# Substitutions in a minibinder against a DUF971 domain-containing protein

The target is a DUF971 domain-containing protein from Planctomycetia.

Target sequence: MNEDVYPVGLERVDETTVRVQWSDGEEQTLTGEALRNHCPCATCREKRSAPPPDPLELPIVGDSPAVSARAIVSMRPVGNYAYQVTFGDGHDTGIFTFELLRSLKQP

Starting binder sequence: SMDPAFRANMKLLKDVEKVVADVPEAKEAVKKVQKNLEKNPHLAKQPFFDPEGLVGAHLNHLEEKTGKPILTKEQKAKVDELFADFRNS

The predicted pose of the binder on its target:
Amino acid sequence: MNEDVYPVGLERVDETTVRVQWSDGEEQTLTGEALRNHCPCATCREKRSAPPPDPLELPIVGDSPAVSARAIVSMRPVGNYAYQVTFGDGHDTGIFTFELLRSLKQP
Amino acid sequence: SMDPAFRANMKLLKDVEKVVADVPEAKEAVKKVQKNLEKNPHLAKQPFFDPEGLVGAHLNHLEEKTGKPILTKEQKAKVDELFADFRNS
Repeated sequence: MNEDVYPVGLERVDETTVRVQWSDGEEQTLTGEALRNHCPCATCREKRSAPPPDPLELPIVGDSPAVSARAIVSMRPVGNYAYQVTFGDGHDTGIFTFELLRSLKQP
Repeated sequence: SMDPAFRANMKLLKDVEKVVADVPEAKEAVKKVQKNLEKNPHLAKQPFFDPEGLVGAHLNHLEEKTGKPILTKEQKAKVDELFADFRNS
């Protein structure tokens, strides 16, 4: 059993897609959409926990995120077990642990 | 590979490996990055490829698990110097 798994390589496949090579030989593809939808920062967690809109009110919907907003601008190792991801819209408050990354669905 | 970026990164990783050769866990961390780069030489030109970050994350992890430094002060200083020189080249 591998005791711990950590990245040994990172590749930007395109503007919204990265591939991680893990220490156990696994290769994982992740999208900016998947990363953003599971961003662990307080703001994103609060948005996911927000009550659904009242069906009698039409929500005022801001612009849908553009594909560029889901771009993965950078991924930087931080601390002992995580990457900080910067998205195309400037969102950079998400700290994605290696465990969290490995739990995400691949496209 | 004859690619200059690949050669530069492999030289860096080999130099770091020499510094930490007597610390098996650190040596293995560096060797896994080397082996992955040998298997995937195109990574050396990828904008996200960061051997300092890849090796550093693993070494920091090992130190947290043991609760104490895994490298001597001299080894850490030399590793930091190798990475700093690489960033500035």

All structures and binding outcomes here are computed predictions, not measurements.

## 1. Binder Asn36 to Arg

Which is predicted to bind more tightly, the Asn36 to Arg variant or the starting design?

Result: The starting design, by far, so it stays the current lead. Asn36, in the binder's second helix, hydrogen bonds to the backbone of target Val8 and rests against target Val8 and Gln21. With arginine, no reliable complex is predicted. Its long, charged side chain probably cannot reproduce the short amide's fit.

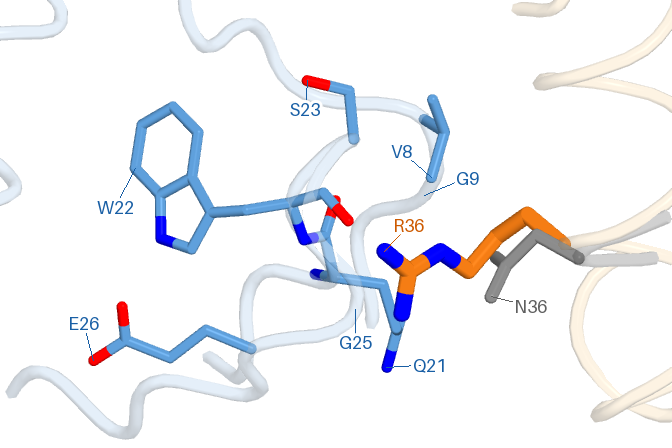
Binder Asn36 to Arg, overlaid on the earlier pose near target Val8 and Gln21, with the old side chain gray, the new one orange and target residues blue. In every panel, a dashed line is a polar contact in that particular model; a bond that most other predictions lack is treated as absent in the text.

## 2. Binder Phe48 to Asn

Is there a predicted binding penalty from Phe48 to Asn?

Result: Yes, a large one. Phe48 reaches from a binder loop into a largely nonpolar patch of target Leu10, Arg12, Val18, Ile72, Val73, Ser74 and Met75. With asparagine, the binder's placement becomes uncertain. A small, neutral amide may give up the ring's broad contact without offering anything in exchange.

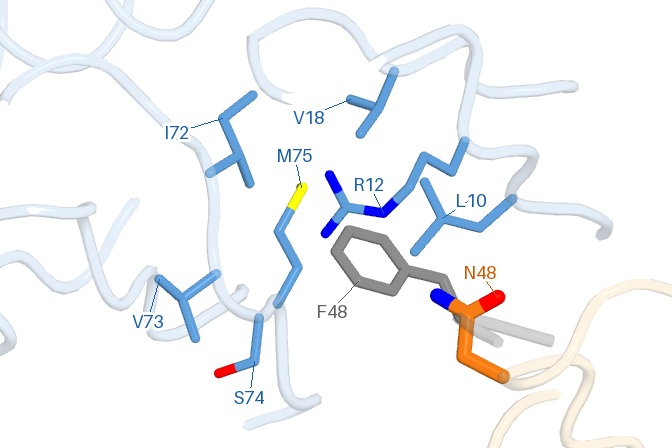
Binder Phe48 to Asn among target Leu10, Arg12, Val18 and Ile72 through Met75.

## 3. Binder Gln46 to Phe

Is the Gln46 to Phe variant predicted to be a poorer binder than the current lead?

Result: Yes, far poorer. Gln46, in the same binder loop, lies against target Glu11 and hydrogen bonds to the backbone of target Arg12. Phenylalanine is bulkier and its ring cannot make that bond, which may be why no dependable binding arrangement emerges.

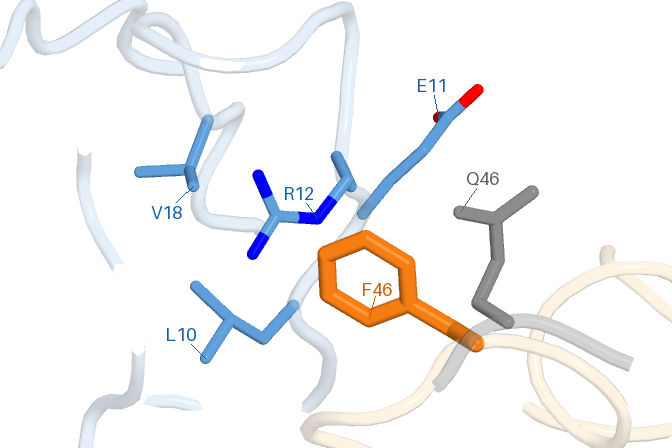
Binder Gln46 to Phe beside target Glu11 and Arg12.

## 4. Binder Lys32 to Arg and Gly53 to Ala

What is the predicted verdict on Lys32 to Arg with Gly53 to Ala?

Result: Detrimental. Binder Arg32 keeps lysine's contact with target Tyr6 and adds a hydrogen bond, while binder Ala53 meets target Pro77, which glycine only grazes. However, binder Val33 and His61 lose their packing against target Val8 and Tyr81, respectively. These losses may outweigh the gains, though neither substitution can be blamed alone.

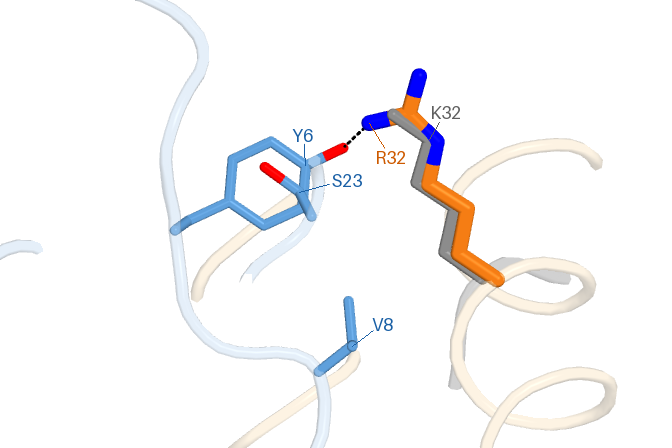
Binder Lys32 to Arg near target Tyr6, Val8 and Ser23.

## 5. Binder Asn36 to Leu

Between the Asn36 to Leu variant and the current lead, which is modelled as the tighter binder?

Result: The current lead, by a wide margin. The variant has no convincing position on the target. Leucine is close to asparagine in size, but its side chain cannot hydrogen bond to the backbone of target Val8, suggesting that filling the space is not enough.

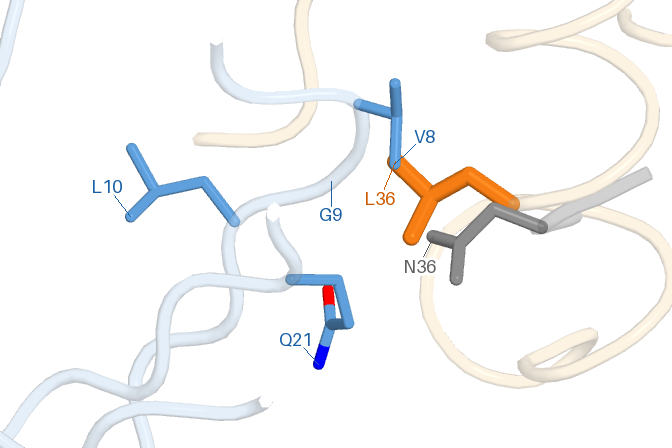
Binder Asn36 to Leu, overlaid on the earlier pose near target Val8, Gly9 and Gln21.

## 6. Binder Phe49 to Tyr and His61 to Ser

Is any binding penalty expected from Phe49 to Tyr with His61 to Ser?

Result: Yes, a penalty. Either ring at binder position 49 only brushes target Leu10. His61, in the binder's fourth helix, makes both packing contacts and hydrogen bonds with target Asp4 and Tyr81, whereas the smaller serine keeps just the bond to Asp4. That loss is a plausible cause, although the substitutions are not tested separately.

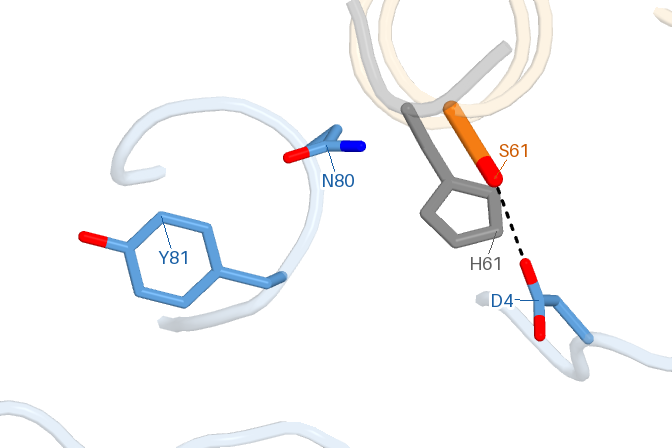
Binder His61 to Ser near target Asp4, Asn80 and Tyr81.

## 7. Binder Leu43 to Phe

Does Leu43 to Phe give a poorer predicted binder than the current lead?

Result: Yes, a much poorer one. Leu43, in the binder's third helix, sits against target Glu11. With phenylalanine, the complex cannot be modelled with confidence. Both side chains are nonpolar, so the ring's size or shape may be the difficulty.

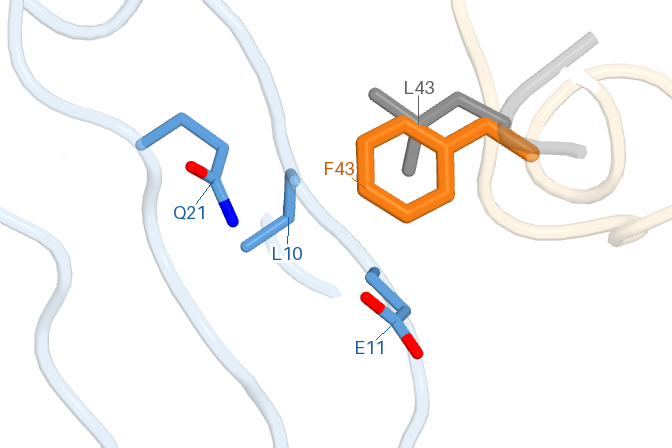
Binder Leu43 to Phe near target Leu10, Glu11 and Gln21.

## 8. Binder Gln46 to Lys and Leu54 to Tyr

How does the prediction judge Gln46 to Lys with Leu54 to Tyr?

Result: Strongly detrimental. Binder Leu54 normally lies along target Pro7, Val8 and Gly9, but this variant finds no clear docking position. Tyrosine may crowd that stretch, and lysine replaces the amide that bonds to the backbone of target Arg12. Either change, or both, could be responsible.

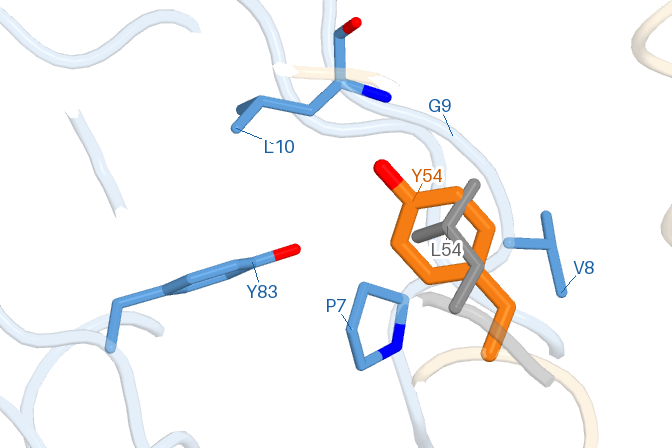
Binder Leu54 to Tyr beside target Pro7, Val8 and Gly9.

## 9. Binder Asn36 to Asp and Lys65 to Arg

Which is expected to bind more tightly, the current lead or the variant with Asn36 to Asp and Lys65 to Arg?

Result: The current lead, by far. The variant's placement is unreliable. Aspartate has asparagine's shape but lacks its hydrogen bond donor, which the backbone of target Val8 may require. Arginine could in principle preserve binder Lys65's salt bridge to target Asp4, but its separate effect is unknown.

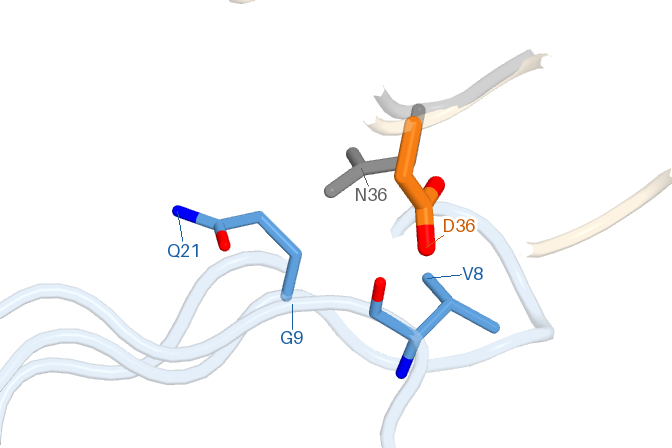
Binder Asn36 to Asp, overlaid on the earlier pose near target Val8, Gly9 and Gln21.

## 10. Binder Phe48 to Tyr

Does Phe48 to Tyr carry a computed binding penalty?

Result: Yes, it does. Tyrosine adds hydrogen bonds to target Arg12 and the backbone of target Ile72, but loses packing against target Ile72, Val73 and Met75. Accommodating the hydroxyl may shift the ring, at a cost the new bonds do not repay.

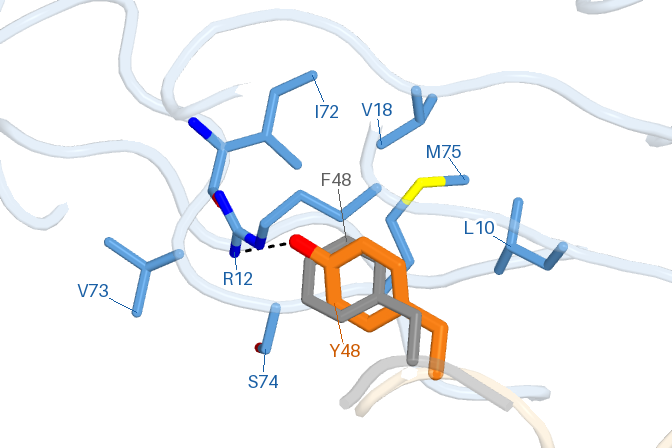
Binder Phe48 to Tyr among target Arg12, Ile72, Val73 and Met75.

## 11. Binder Phe48 to Asp

Is the Phe48 to Asp variant modelled as a poorer binder than the current lead?

Result: No, about equivalent, and the current lead keeps Phe48. Aspartate retains packing only with target Leu10, but forms a salt bridge with target Arg12. That charge pairing may compensate for the missing ring, which would explain why the similarly sized but neutral asparagine fares so much worse.

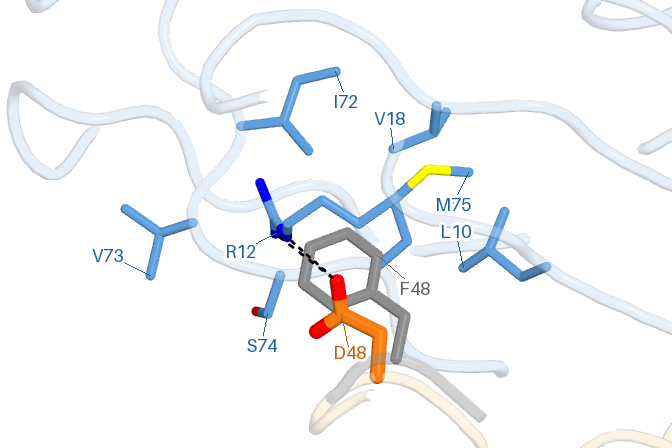
Binder Phe48 to Asp near target Leu10, Arg12 and Val18.

## 12. Binder Ala57 to Met

What is the computed verdict on Ala57 to Met?

Result: Beneficial, and the variant becomes the current lead. Ala57, in the binder's fourth helix, scarcely reaches target Asn80 and Phe98. Methionine's long, flexible side chain settles against target Pro77, Tyr83 and Phe98, and covering these rings probably accounts for the gain. Elsewhere, binder His58 gains a hydrogen bond to target Tyr81, while binder His42 loses packing against target Glu11.

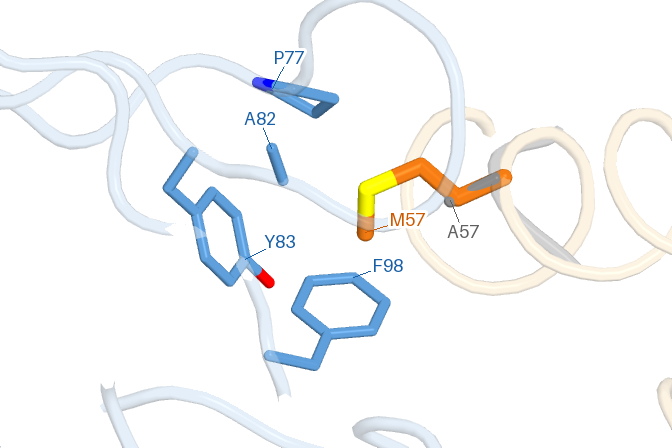
Binder Ala57 to Met beside target Pro77, Tyr83 and Phe98.

## 13. Binder Asn36 to Gln and His58 to Leu

Compare the variant carrying Asn36 to Gln and His58 to Leu with the current lead: which has the tighter predicted binding?

Result: The current lead, by a long way. No trustworthy complex emerges for the variant. Glutamine keeps the amide, but its extra length may misalign the bond to target Val8. Binder His58 touches target Tyr6 and hydrogen bonds to target Tyr81, and leucine cannot supply that bond, so both substitutions are suspect.

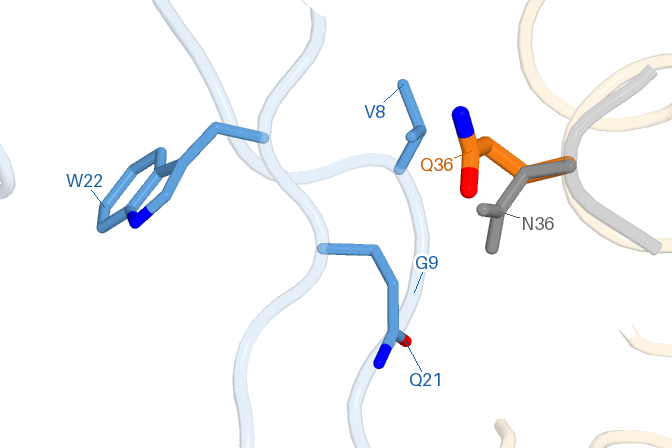
Binder Asn36 to Gln near target Val8, Gly9, Gln21 and Trp22.

## 14. Binder Asn36 to Gln and Asp50 to Gly

Is a binding penalty predicted for Asn36 to Gln with Asp50 to Gly?

Result: Yes, a heavy one. The binder's position is again uncertain. Binder Asp50 only skims target Pro77, though glycine could loosen its loop. Two poor variants now share Gln36, which hints at a disturbed bond to target Val8 without isolating the cause.

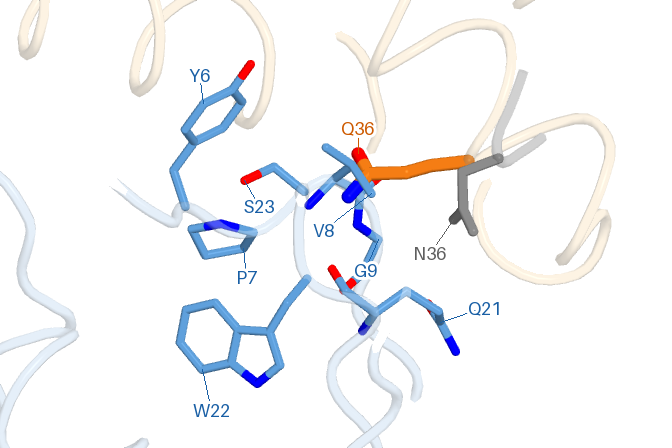
Binder Asn36 to Gln, overlaid on the earlier pose near target Tyr6 through Gly9 and Gln21.

## 15. Binder Phe48 to Ile and His61 to Asn

Is the variant with Phe48 to Ile and His61 to Asn expected to bind less well than the current lead?

Result: Yes, less well. Isoleucine touches target Leu10, Glu11 and Arg12 but misses the rest of the ring's patch, with no salt bridge to compensate. Binder Asn61 trades histidine's hydrogen bonds to target Asp4 and Asn80 for one to target Tyr6, and binder His58 loses its bond to target Tyr81. Either site could contribute to the decline.

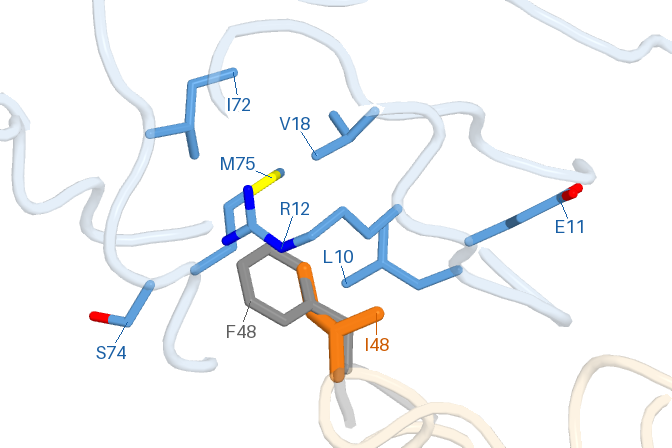
Binder Phe48 to Ile near target Leu10, Glu11, Arg12 and Val18.

## 16. Binder Gly53 to Asp

What verdict does the prediction give on Gly53 to Asp?

Result: Beneficial, so Asp53 joins Met57 in the current lead. Aspartate rests against target Pro77, which glycine hardly reaches, and binder Phe49 gains contact with target Gly9. The added packing may explain the improvement, and replacing a flexible glycine may also steady the fourth helix.

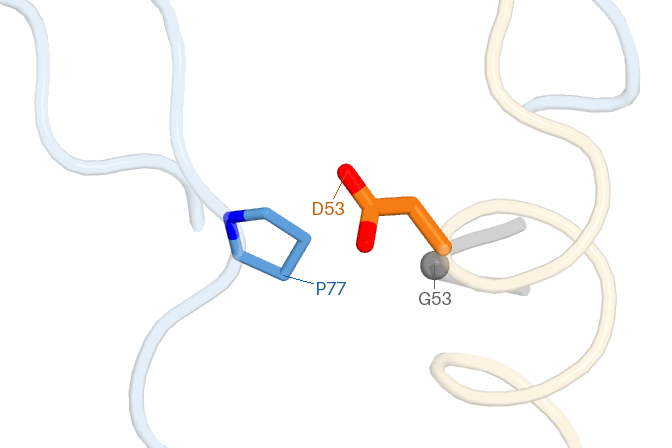
Binder Gly53 to Asp beside target Pro77.

## 17. Binder Gln46 to Arg

Which is computed to bind more tightly, the Gln46 to Arg variant or the current lead?

Result: The current lead, by a large margin. Arginine keeps the hydrogen bond to the backbone of target Arg12 but loses contact with target Glu11, despite their opposite charges. Binder Phe49 leaves target Gly9, and binder His58 and His61 lose hydrogen bonds to target Tyr81 and Asn80, respectively, although other contacts with Asn80 appear. The longer side chain may shift the wider interface.

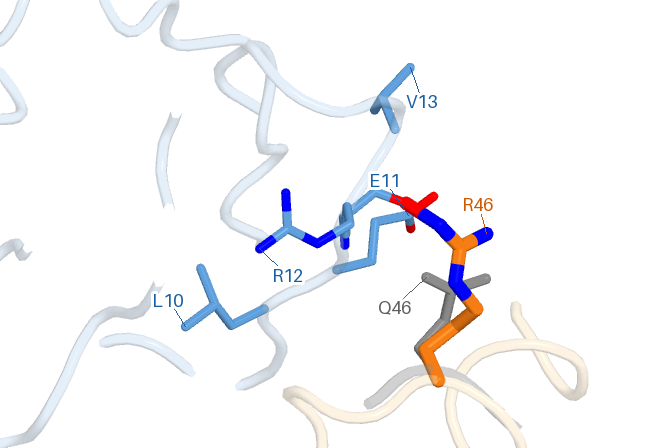
Binder Gln46 to Arg beside target Leu10 through Val13.

## 18. Binder Lys32 to Tyr and His58 to Tyr

Is there a modelled binding penalty from Lys32 to Tyr with His58 to Tyr?

Result: Yes, a severe one. In the current lead, binder Lys32 touches target Ser23, and binder His58 engages target Tyr6 and Tyr81. With two tyrosines, no binding arrangement is well supported. Crowding is possible, but there are no reliable new contacts to show the cause.

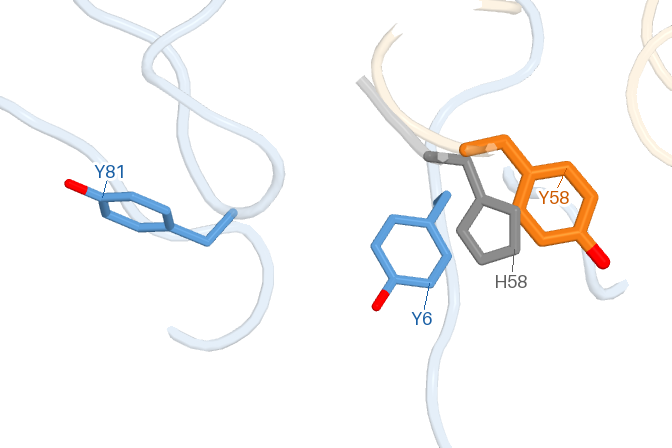
Binder His58 to Tyr near target Tyr6 and Tyr81.

## 19. Binder Val33 to Ile and Gln46 to Asn

Do Val33 to Ile and Gln46 to Asn make a poorer predicted binder than the current lead?

Result: No, a better one, and both are kept. Binder Ile33 maintains valine's contact with target Val8. Binder Asn46 preserves the contact with target Glu11 and the bond to target Arg12's backbone, and now also nestles against Arg12. Binder Ala29 and Phe48 gain contacts with target Tyr6 and Glu11, respectively, and binder Asp53 forms a salt bridge with target Arg76. The pair may seat the binder more closely, but neither earns the credit alone.

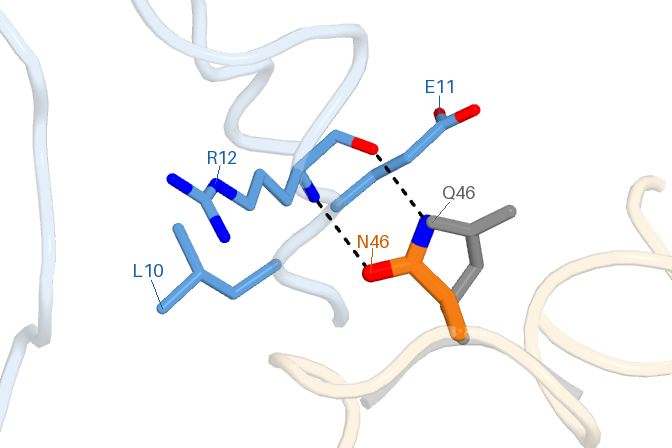
Binder Gln46 to Asn beside target Leu10, Glu11 and Arg12.

## Which design comes out best?

Variant 19 is predicted to bind far better than the starting design, with a confidently modelled interface. It carries Val33 to Ile, Gln46 to Asn, Gly53 to Asp and Ala57 to Met.

Final binder sequence: SMDPAFRANMKLLKDVEKVVADVPEAKEAVKKIQKNLEKNPHLAKNPFFDPEDLVGMHLNHLEEKTGKPILTKEQKAKVDELFADFRNS

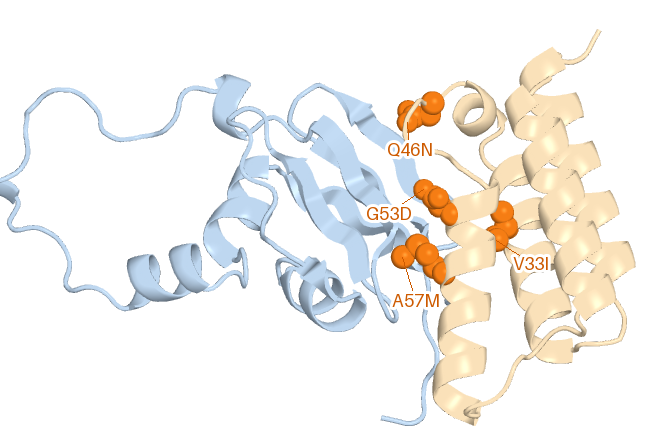
The final complex, with the target pale blue, the binder pale orange and side chains that differ from the start as orange spheres.

## What does this target want from a binder?

The predictions favor amides at binder positions 36 and 46, hydrogen bonded to the backbone of target Val8 and Arg12. Every variant that replaces binder Asn36 fares far worse, while position 46 accepts glutamine or asparagine. Binder Phe48 covers the neighboring nonpolar patch, though an aspartate paired with target Arg12 does about as well.

They also favor larger side chains where the fourth helix falls short of the target: methionine at binder position 57 against target Pro77, Tyr83 and Phe98, and aspartate at binder position 53 beside target Pro77 and Arg76. Binder Ile33 and Leu54 supply nonpolar contact around target Val8, and binder His58 and His61 supply hydrogen bonds to target loops, though these four positions are tested only in paired substitutions.

The predictions argue against phenylalanine at binder position 43, aromatic or long basic side chains at 46, and asparagine or tyrosine at 48. They also caution against gaining a hydrogen bond at the expense of existing packing.